Client: My target is a DUF4440 domain-containing protein from Burkholderiaceae: MQEDFQQAVEAIERVRCEATLGDDWTTLAQIFSNELAFVHSTGYVHDKIGYLDFLRTRVKTLRISRPASPTCKIMRGGVLVFGPIDQQMERRADAGIVNVSGWTTQLWTRNDNAWKLIHQQSTRRSE

The starting antibody Fv is: VH: EVQLQESGPGLVKPSETLSLTCTVSGFSLTQYAVSWVRQPPGKGLEWLGVMTVGSRAAYNSVFKSRLTISKDNSKNQVSLKLSSVTAADTAVYYCARPGDEFDPRYYWGQGTLVTVSS VL: DIVLTQSPDSLAVSLGERATINCRASESLYADGINYLHWFQQKPGQPPKLLIYRASTRLSGIPDRFSGSGSRTDFTLTISSLQAEDVAVYYCHQSLNRPPTFGGGTKVEIK

Here is the predicted structure of the unmutated complex.
């Protein structure tokens, strides 16, 4: 059971990253909880609709990778995922490049046999 | 040090193709995009288009039918071709690198004047 | 396209006095917590030089006398004490929507 939850969340996090890279809005909308809070490393906060609109209209993700496997903590009601992430994004208006080396803290919950991202917090890594 | 330098003929005949090259140094075209911007004499700045990191160009729709932007990553060069030129295309042509989140500075070439004249 | 309208077209200011340049956008430049409005200085025969980005943040190395303010559609560049080297044309620039656009410019001269 615990290994099954960890494996499932790791798999859906990979799907989230691939969908972000591929502009797969349908898959992202299925992964995101309607109660999503997405906190950017700048401190700006989007809900689900706002974050999907941001990805569609403001930036294109060129590269997203995790330089180390995230840790997962299984709890009653969800899975906490913590780890490093590297992202390169391109502004859709002028193609300016945004590089982020960060830490993410995610909370995944299970609703009706589907894993949903309900929270993502991003903080820049100090280096 | 980040540098961009435009080169090409300064005089082009009407109906012919304007062709310019931007040579970059201090950064890789696999990591940063390069835009083309022009400025007609005594007038303001016009964004023409951009060569993206992914080697796809995006164009200002006003120029899209006449404009081709391409690059050669190994030569650190971005090329501009504008077909069917008229006197209205006389301008200083700049290449520029848009800023990023930590270095918002736009890096510009010195510009090259292209005159369209018989 | 987002139209940026600058005023005035030209401005004559005495040395040491304040110069004020306005930029109005045809639609809001505010998205995702950011105003995508930037200010450039251009001297004759030179490329543009970034002064202020995101409406109000001064680029490193730009003198304190340059400041930007405003939000959404109305923006201001202020030179608090004009110096001789500040004689130039100033452009606002938006990077919210493609195509990125520039204002028509404001020429600043010494009175």
């Amino acid at each position: 059971m615990q290994e099954d939850f960890q494996q499932a969340v790791e798999a859906i996090e990979r799907v989230r990253c691939e969908a972000t890279l591929g502009d797969d809005w349908t898959t992202l909308a299925q992964i995101f909880s309607n109660e999503l809070a997405f906190v950017h490393s700048t401190g700006y906060v989007h809900d689900k609709i706002g974050y999907l609109d941001f990805l569609r209209t403001r930036v294109k993700t060129l590269r997203i990778s995790r330089p180390a496997s995230p840790t997962c903590k299984i709890m009653r009601g969800g899975v906490l995922v913590f780890g490093p992430i590297d992202q390169q994004m391109e502004r859709r208006a002028d193609a300016g490049i945004v590089n982020v080396s960060g830490w993410t803290t995610q909370l995944w919950t299970r609703n009706d046999n589907a894993w949903k991202l309900i929270h993502q917090q991003s903080t820049r890594r100090s280096e | 040090e980040v540098q961009l330098q435009e080169s090409g003929p300064g005089l082009v005949k009407p109906s012919e193709t304007l062709s310019l090259t931007c040579t970059v140094s201090g950064f890789s075209l696999t990591q940063y995009a390069v835009s083309w911007v022009r400025q007609p004499p005594g007038k303001g700045l016009e964004w023409l288009g951009v060569m993206t990191v992914g080697s796809r160009a995006a164009y200002n729709s006003v120029f899209k039918s006449r404009l081709t932007i391409s690059k050669d990553n190994s030569k650190n060069q971005v090329s501009l071709k504008l077909s069917s030129v008229t006197a209205a295309d006389t301008a200083v042509y700049y290449c520029a690198r848009p800023g990023d989140e930590f270095d918002p500075r736009y890096y510009w070439g010195q510009g090259t004047l292209v005159t369209v004249s018989s | 396209d987002i139209v940026l309208t600058q005023s005035p077209d030209s401005l004559a200011v005495s040395l040491g006095e304040r110069a004020t340049i306005n930029c109005r956008a045809s639609e809001s430049l505010y998205a995702d917590g950011i105003n995508y409005l930037h200010w450039f200085q251009q001297k004759p025969g030179q490329p543009p030089k970034l002064l202020i980005y995101r409406a109000s943040t001064r680029l490193s190395g730009i003198p304190d006398r340059f400041s930007g303010s405003g939000s959404r559609t109305d923006f201001t560049l202020t030179i608090s004490s004009l110096q001789a080297e500040d004689v130039a044309v100033y452009y606002c620039h938006q990077s919210l929507n493609r195509p990125p656009t520039f204002g028509g410019g404001t020429k600043v001269e010494i009175k």

How does it sit?

Consultant: All structures and binding effects here are computed, not measured. Binder residues carry H: or L: and are numbered sequentially along each chain; target residues have no prefix.

The Fv surrounds the Arg92 to Asp94 loop and its adjoining strands. H:Ala33 and H:Val50 rest against Ala95, while H:Tyr32 and H:Val53 cover Ile97. The light chain also reaches His46 and the helix bearing Phe54 and Arg58. We compare each variant with the reference, the best design so far.

Client: I'm thinking about L:Asp32 to Asn. Worth it?

Consultant: Probably not; binding is predicted to fall sharply. In CDR-L1, the aspartate hydrogen-bonds to His46 and lies against Phe54 and Arg58. The variant has no reliable pose. Asparagine is similar in size but neutral, so the negative charge may matter near Arg58.

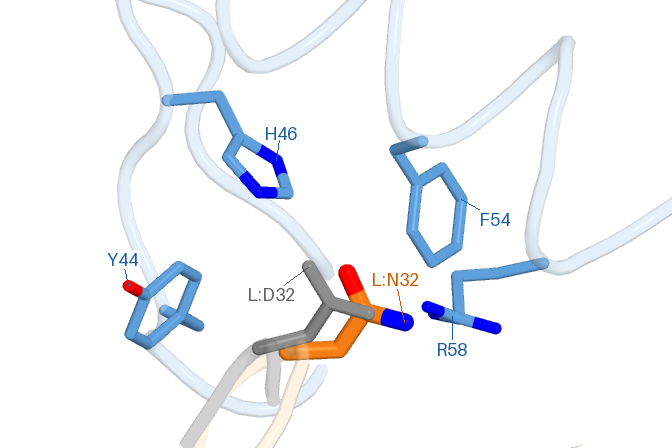
L:Asp32 to Asn is overlaid on the earlier pose, with the old side chain gray, the new one orange, and target Tyr44, His46, Phe54 and Arg58 blue. Only one of the repeated predictions is pictured each time, with dashes for its possible hydrogen bonds; the description keeps to bonds found in a majority of the models.

Client: Does combining L:Asp32 to Leu, L:Asn97 to Met and L:Pro100 to Met weaken or strengthen binding?

Consultant: It greatly weakens predicted binding. Hydrophobic side chains replace the hydrogen-bond partners of His46 and Arg58, and the proline against Asp94 goes too. Losing those polar groups may be costly, but the new placement is too uncertain to tell.

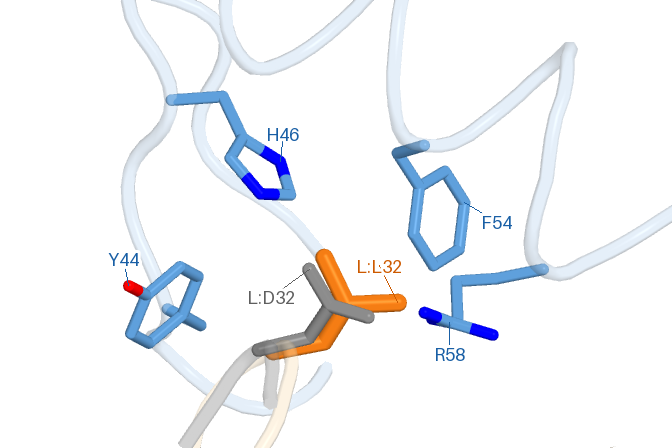
L:Asp32 to Leu is overlaid on the earlier pose beside His46, Phe54 and Arg58.

Client: Would swapping the reference for the H:Tyr106 to His variant improve our hit?

Consultant: No, a setback is predicted. This CDR-H3 tyrosine hydrogen-bonds to Asp94, whereas histidine makes no lasting target contact, perhaps because it is too short.

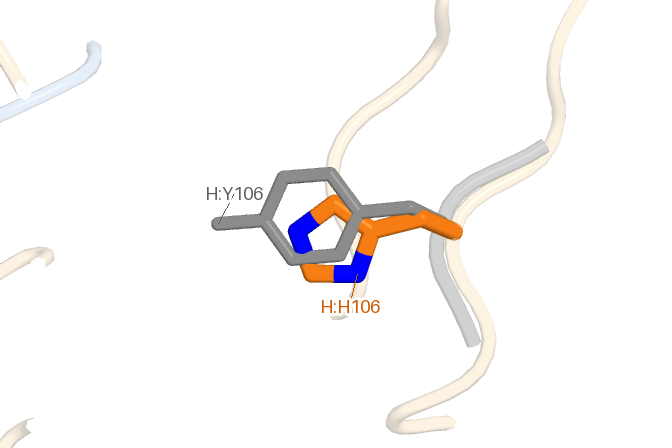
H:Tyr106 to His is shown with the old binder overlaid on the new pose and no target residue close enough to draw.

Client: Is L:Leu96 to Tyr worth making?

Consultant: Probably, yes. A gain in binding is predicted. Both residues lie against Arg58 and hydrogen-bond to it through the CDR-L3 backbone, so the contacts alone don't explain the gain. An aromatic ring may suit arginine's flat, charged group better. This variant becomes the reference.

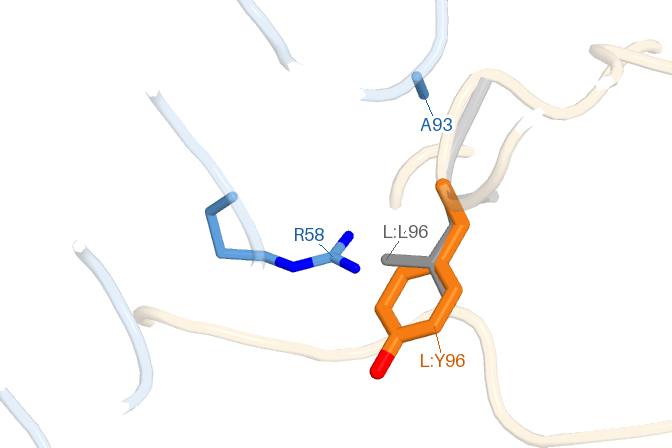
L:Leu96 to Tyr appears with Arg58 and Ala93.

Client: Do H:Pro98 to Ile, H:Gly99 to Met and H:Asp100 to Glu together weaken or strengthen binding?

Consultant: They weaken it severely in the model. The H:Gly99 backbone hydrogen bond to Arg91 disappears. Isoleucine only grazes Arg91, and neither methionine nor glutamate holds a contact. Elsewhere, H:Tyr32 loses Ile97, H:Tyr106 loses Asp94 and L:Asp32 loses Tyr44, suggesting that a bulkier CDR-H3 shifts the whole Fv.

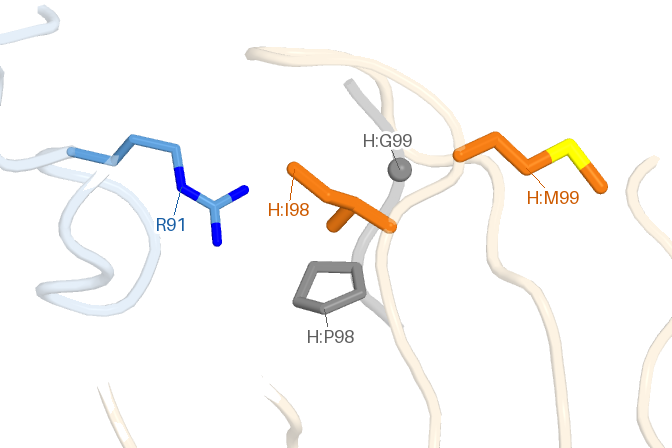
H:Pro98 to Ile and H:Gly99 to Met appear near Arg91, with the old binder overlaid on the new pose.

Client: Would switching to H:Tyr32 to Thr, H:Ala33 to Trp and L:Arg98 to Leu improve our hit?

Consultant: No, a large setback is expected, with no dependable pose. In the reference, the two CDR-H1 residues touch Ile97 and Ala95, and L:Arg98 hydrogen-bonds to the backbone of Arg92 and Ala93. Leucine's side chain cannot make those bonds, and tryptophan may crowd Ala95.

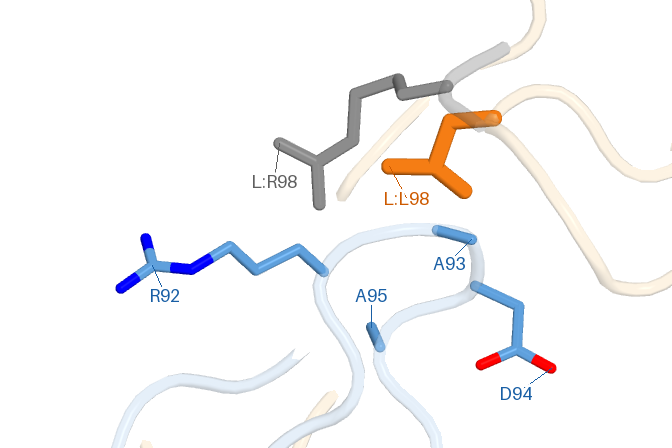
L:Arg98 to Leu is shown beside Arg92, Ala93, Asp94 and Ala95.

Client: What about H:Tyr32 to Phe, H:Ser35 to Ala and L:Arg98 to Leu? Worth it?

Consultant: Probably not; predicted binding drops steeply, and the pose is again unresolved. Phenylalanine keeps a ring for Ile97, and H:Ser35 only brushes Asp94. Suspicion therefore falls on losing the arginine's hydrogen bonds, although both variants that remove it also alter H:Tyr32.

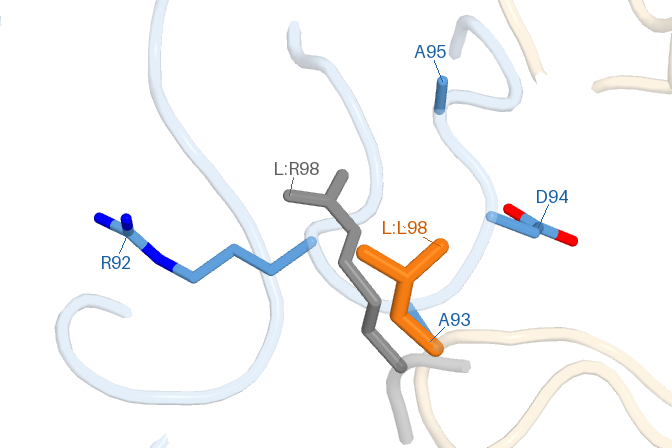
L:Arg98 to Leu appears with the target stretch from Arg92 through Ala95.

Client: Does binding weaken or strengthen with H:Pro98 to Leu, H:Gly99 to Thr and L:Pro100 to Gly?

Consultant: It is predicted to weaken greatly. In the reference, the glycine bonds to Arg91 and both prolines lie near Asp94. No trustworthy pose emerges for the variant. Glycine and proline strongly influence backbone shape, so both CDR3 loops may be disturbed.

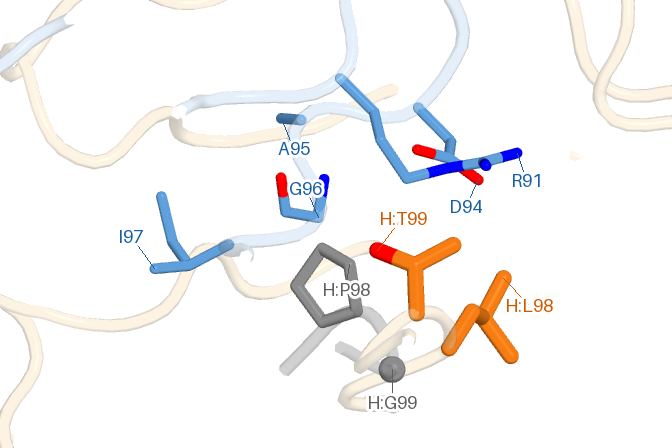
H:Gly99 to Thr and H:Pro98 to Leu are shown with Arg91, Asp94 and Ile97.

Client: Would a variant with L:Asp32 to Tyr, L:Gly33 to Trp and L:Asn97 to Trp improve on the reference?

Consultant: No, it is a major computed setback, without a settled pose. The aspartate fits against Tyr44, His46 and Phe54, the glycine skims Tyr44, and the asparagine hydrogen-bonds to Arg58. Large aromatics could overcrowd this patch while removing useful polar groups.

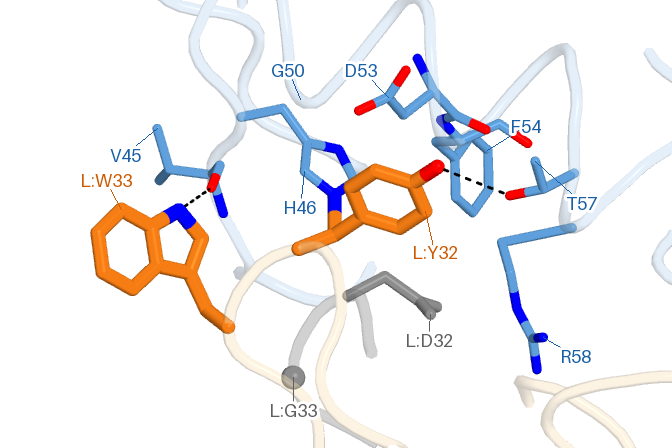
L:Asp32 to Tyr and L:Gly33 to Trp appear with His46, Asp53, Phe54 and Arg58.

Client: I'm considering H:Val53 to Ile, H:Pro98 to Val and H:Asp100 to Ser. Worth it?

Consultant: Probably, yes; stronger binding is predicted. In CDR-H2, isoleucine reaches Leu62 as well as Ile97. H:Val98 settles against Asp94, which proline only grazed, while serine stays peripheral like the aspartate before it. H:Glu101 gains a backbone-to-backbone hydrogen bond with Ile97, though H:Tyr32 loses its contact there. A closer fit may explain the gain, but the substitutions can't be separated. All three enter the reference.

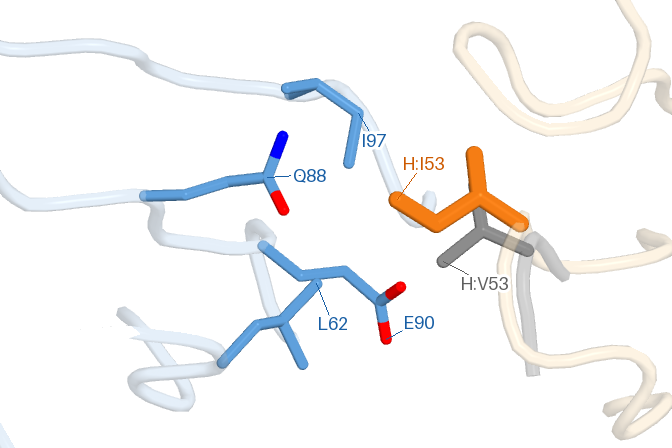
H:Val53 to Ile is shown with Leu62, Gln88, Glu90 and Ile97.

Client: Do L:Asp32 to Leu, L:Gly33 to Ser and L:Ser95 to Gly weaken or strengthen binding?

Consultant: They weaken modelled binding. Leucine touches His40, Tyr44, His46 and Phe54, where this reference's aspartate rests only on Phe54. The other two positions remain marginal. The added contact may not make up for the lost charge or for changed loop flexibility.

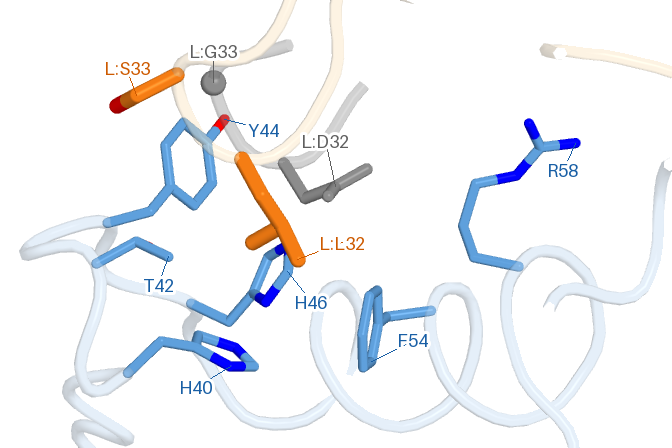
L:Asp32 to Leu and L:Gly33 to Ser appear with His40, Tyr44, His46 and Phe54.

Client: Would swapping the reference for the H:Tyr106 to Asp variant help?

Consultant: No, it is predicted to be a lateral change, so tyrosine stays. In this reference it only brushes Asp94, and aspartate makes no stable contact. With the earlier hydrogen bond already absent, there is presumably little to lose.

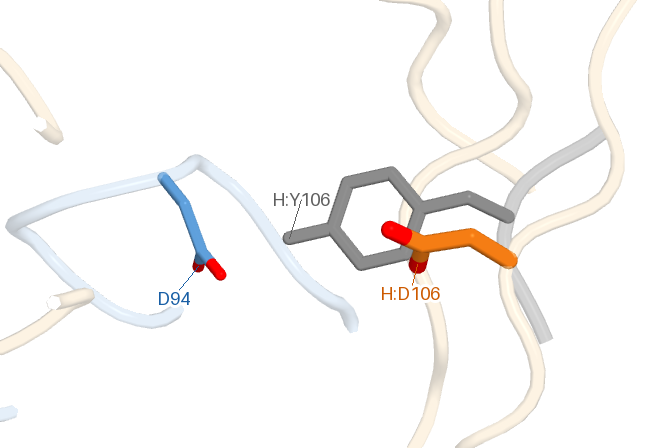
H:Tyr106 to Asp is shown with Asp94.

Client: Are H:Val98 to Gln, H:Phe102 to Ile and L:Gly33 to Lys worth trying?

Consultant: Probably not; a large loss of binding is predicted. The original residues meet Asp94, Arg124 and, faintly, Tyr44, respectively. The variant cannot be placed reliably. Glutamine may fit poorly, or the ring against Arg124 may be missed, but neither is isolated.

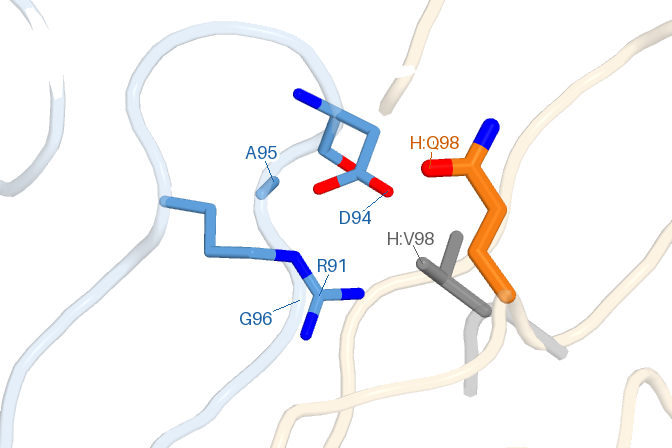
H:Val98 to Gln is overlaid on the earlier pose near Arg91, Asp94 and Gly96.

Client: Does combining H:Glu101 to Asn, L:Arg54 to Lys and L:Pro100 to Leu weaken or strengthen binding?

Consultant: It strengthens predicted binding. H:Asn101 gives up a salt bridge with Arg124 but hydrogen-bonds to the Asn99 backbone, keeping the backbone bond with Ile97 and the contact with target Val98. L:Arg54 sits close to Arg91, whereas lysine makes no persistent contact, possibly easing repulsion. L:Leu100 covers Ala93 as well as Asp94, and L:Asp32 regains its hydrogen bond to His46. Any of these could contribute, and all three substitutions are kept.

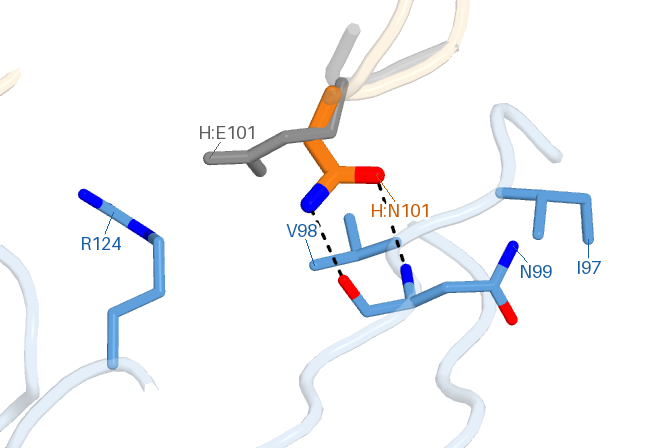
H:Glu101 to Asn appears with target Ile97, Val98, Asn99 and Arg124.

Client: Which design comes out best overall?

Consultant: This one, with a confidently modelled interface and far better predicted binding than the start: VH: EVQLQESGPGLVKPSETLSLTCTVSGFSLTQYAVSWVRQPPGKGLEWLGVMTIGSRAAYNSVFKSRLTISKDNSKNQVSLKLSSVTAADTAVYYCARVGSNFDPRYYWGQGTLVTVSS VL: DIVLTQSPDSLAVSLGERATINCRASESLYADGINYLHWFQQKPGQPPKLLIYKASTRLSGIPDRFSGSGSRTDFTLTISSLQAEDVAVYYCHQSYNRPLTFGGGTKVEIK

It carries H:Ile53, H:Val98, H:Ser100, H:Asn101, L:Lys54, L:Tyr96 and L:Leu100.

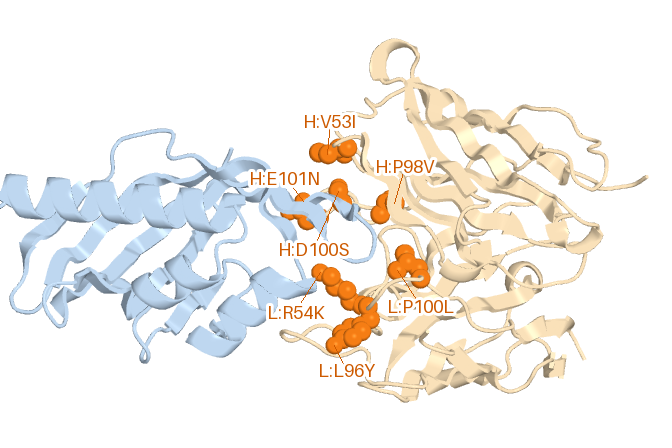
The final complex shows the target in pale blue and the binder in pale orange, with side chains changed from the start as orange spheres.

Client: So what does this target want from a binder?

Consultant: The predictions favor moderately sized hydrophobic side chains around its loop and strands: H:Ile53 on Leu62 and Ile97, H:Val98 on Asp94 and Gly96, and L:Leu100 on Ala93 and Asp94. They also favor hydrogen bonds involving backbone, through H:Gly99, H:Asn101 and L:Arg98. That evidence comes from grouped substitutions. Single substitutions support an acidic L:Asp32 near His46 and an aromatic L:Tyr96 against Arg58.

The predictions argue against neutralizing L:Asp32 and, less directly, against removing L:Arg98, making L:Asn97 hydrophobic, or adding bulk at H:Gly99, H:Ala33 or L:Gly33. They favor extra packing that leaves these polar anchors in place.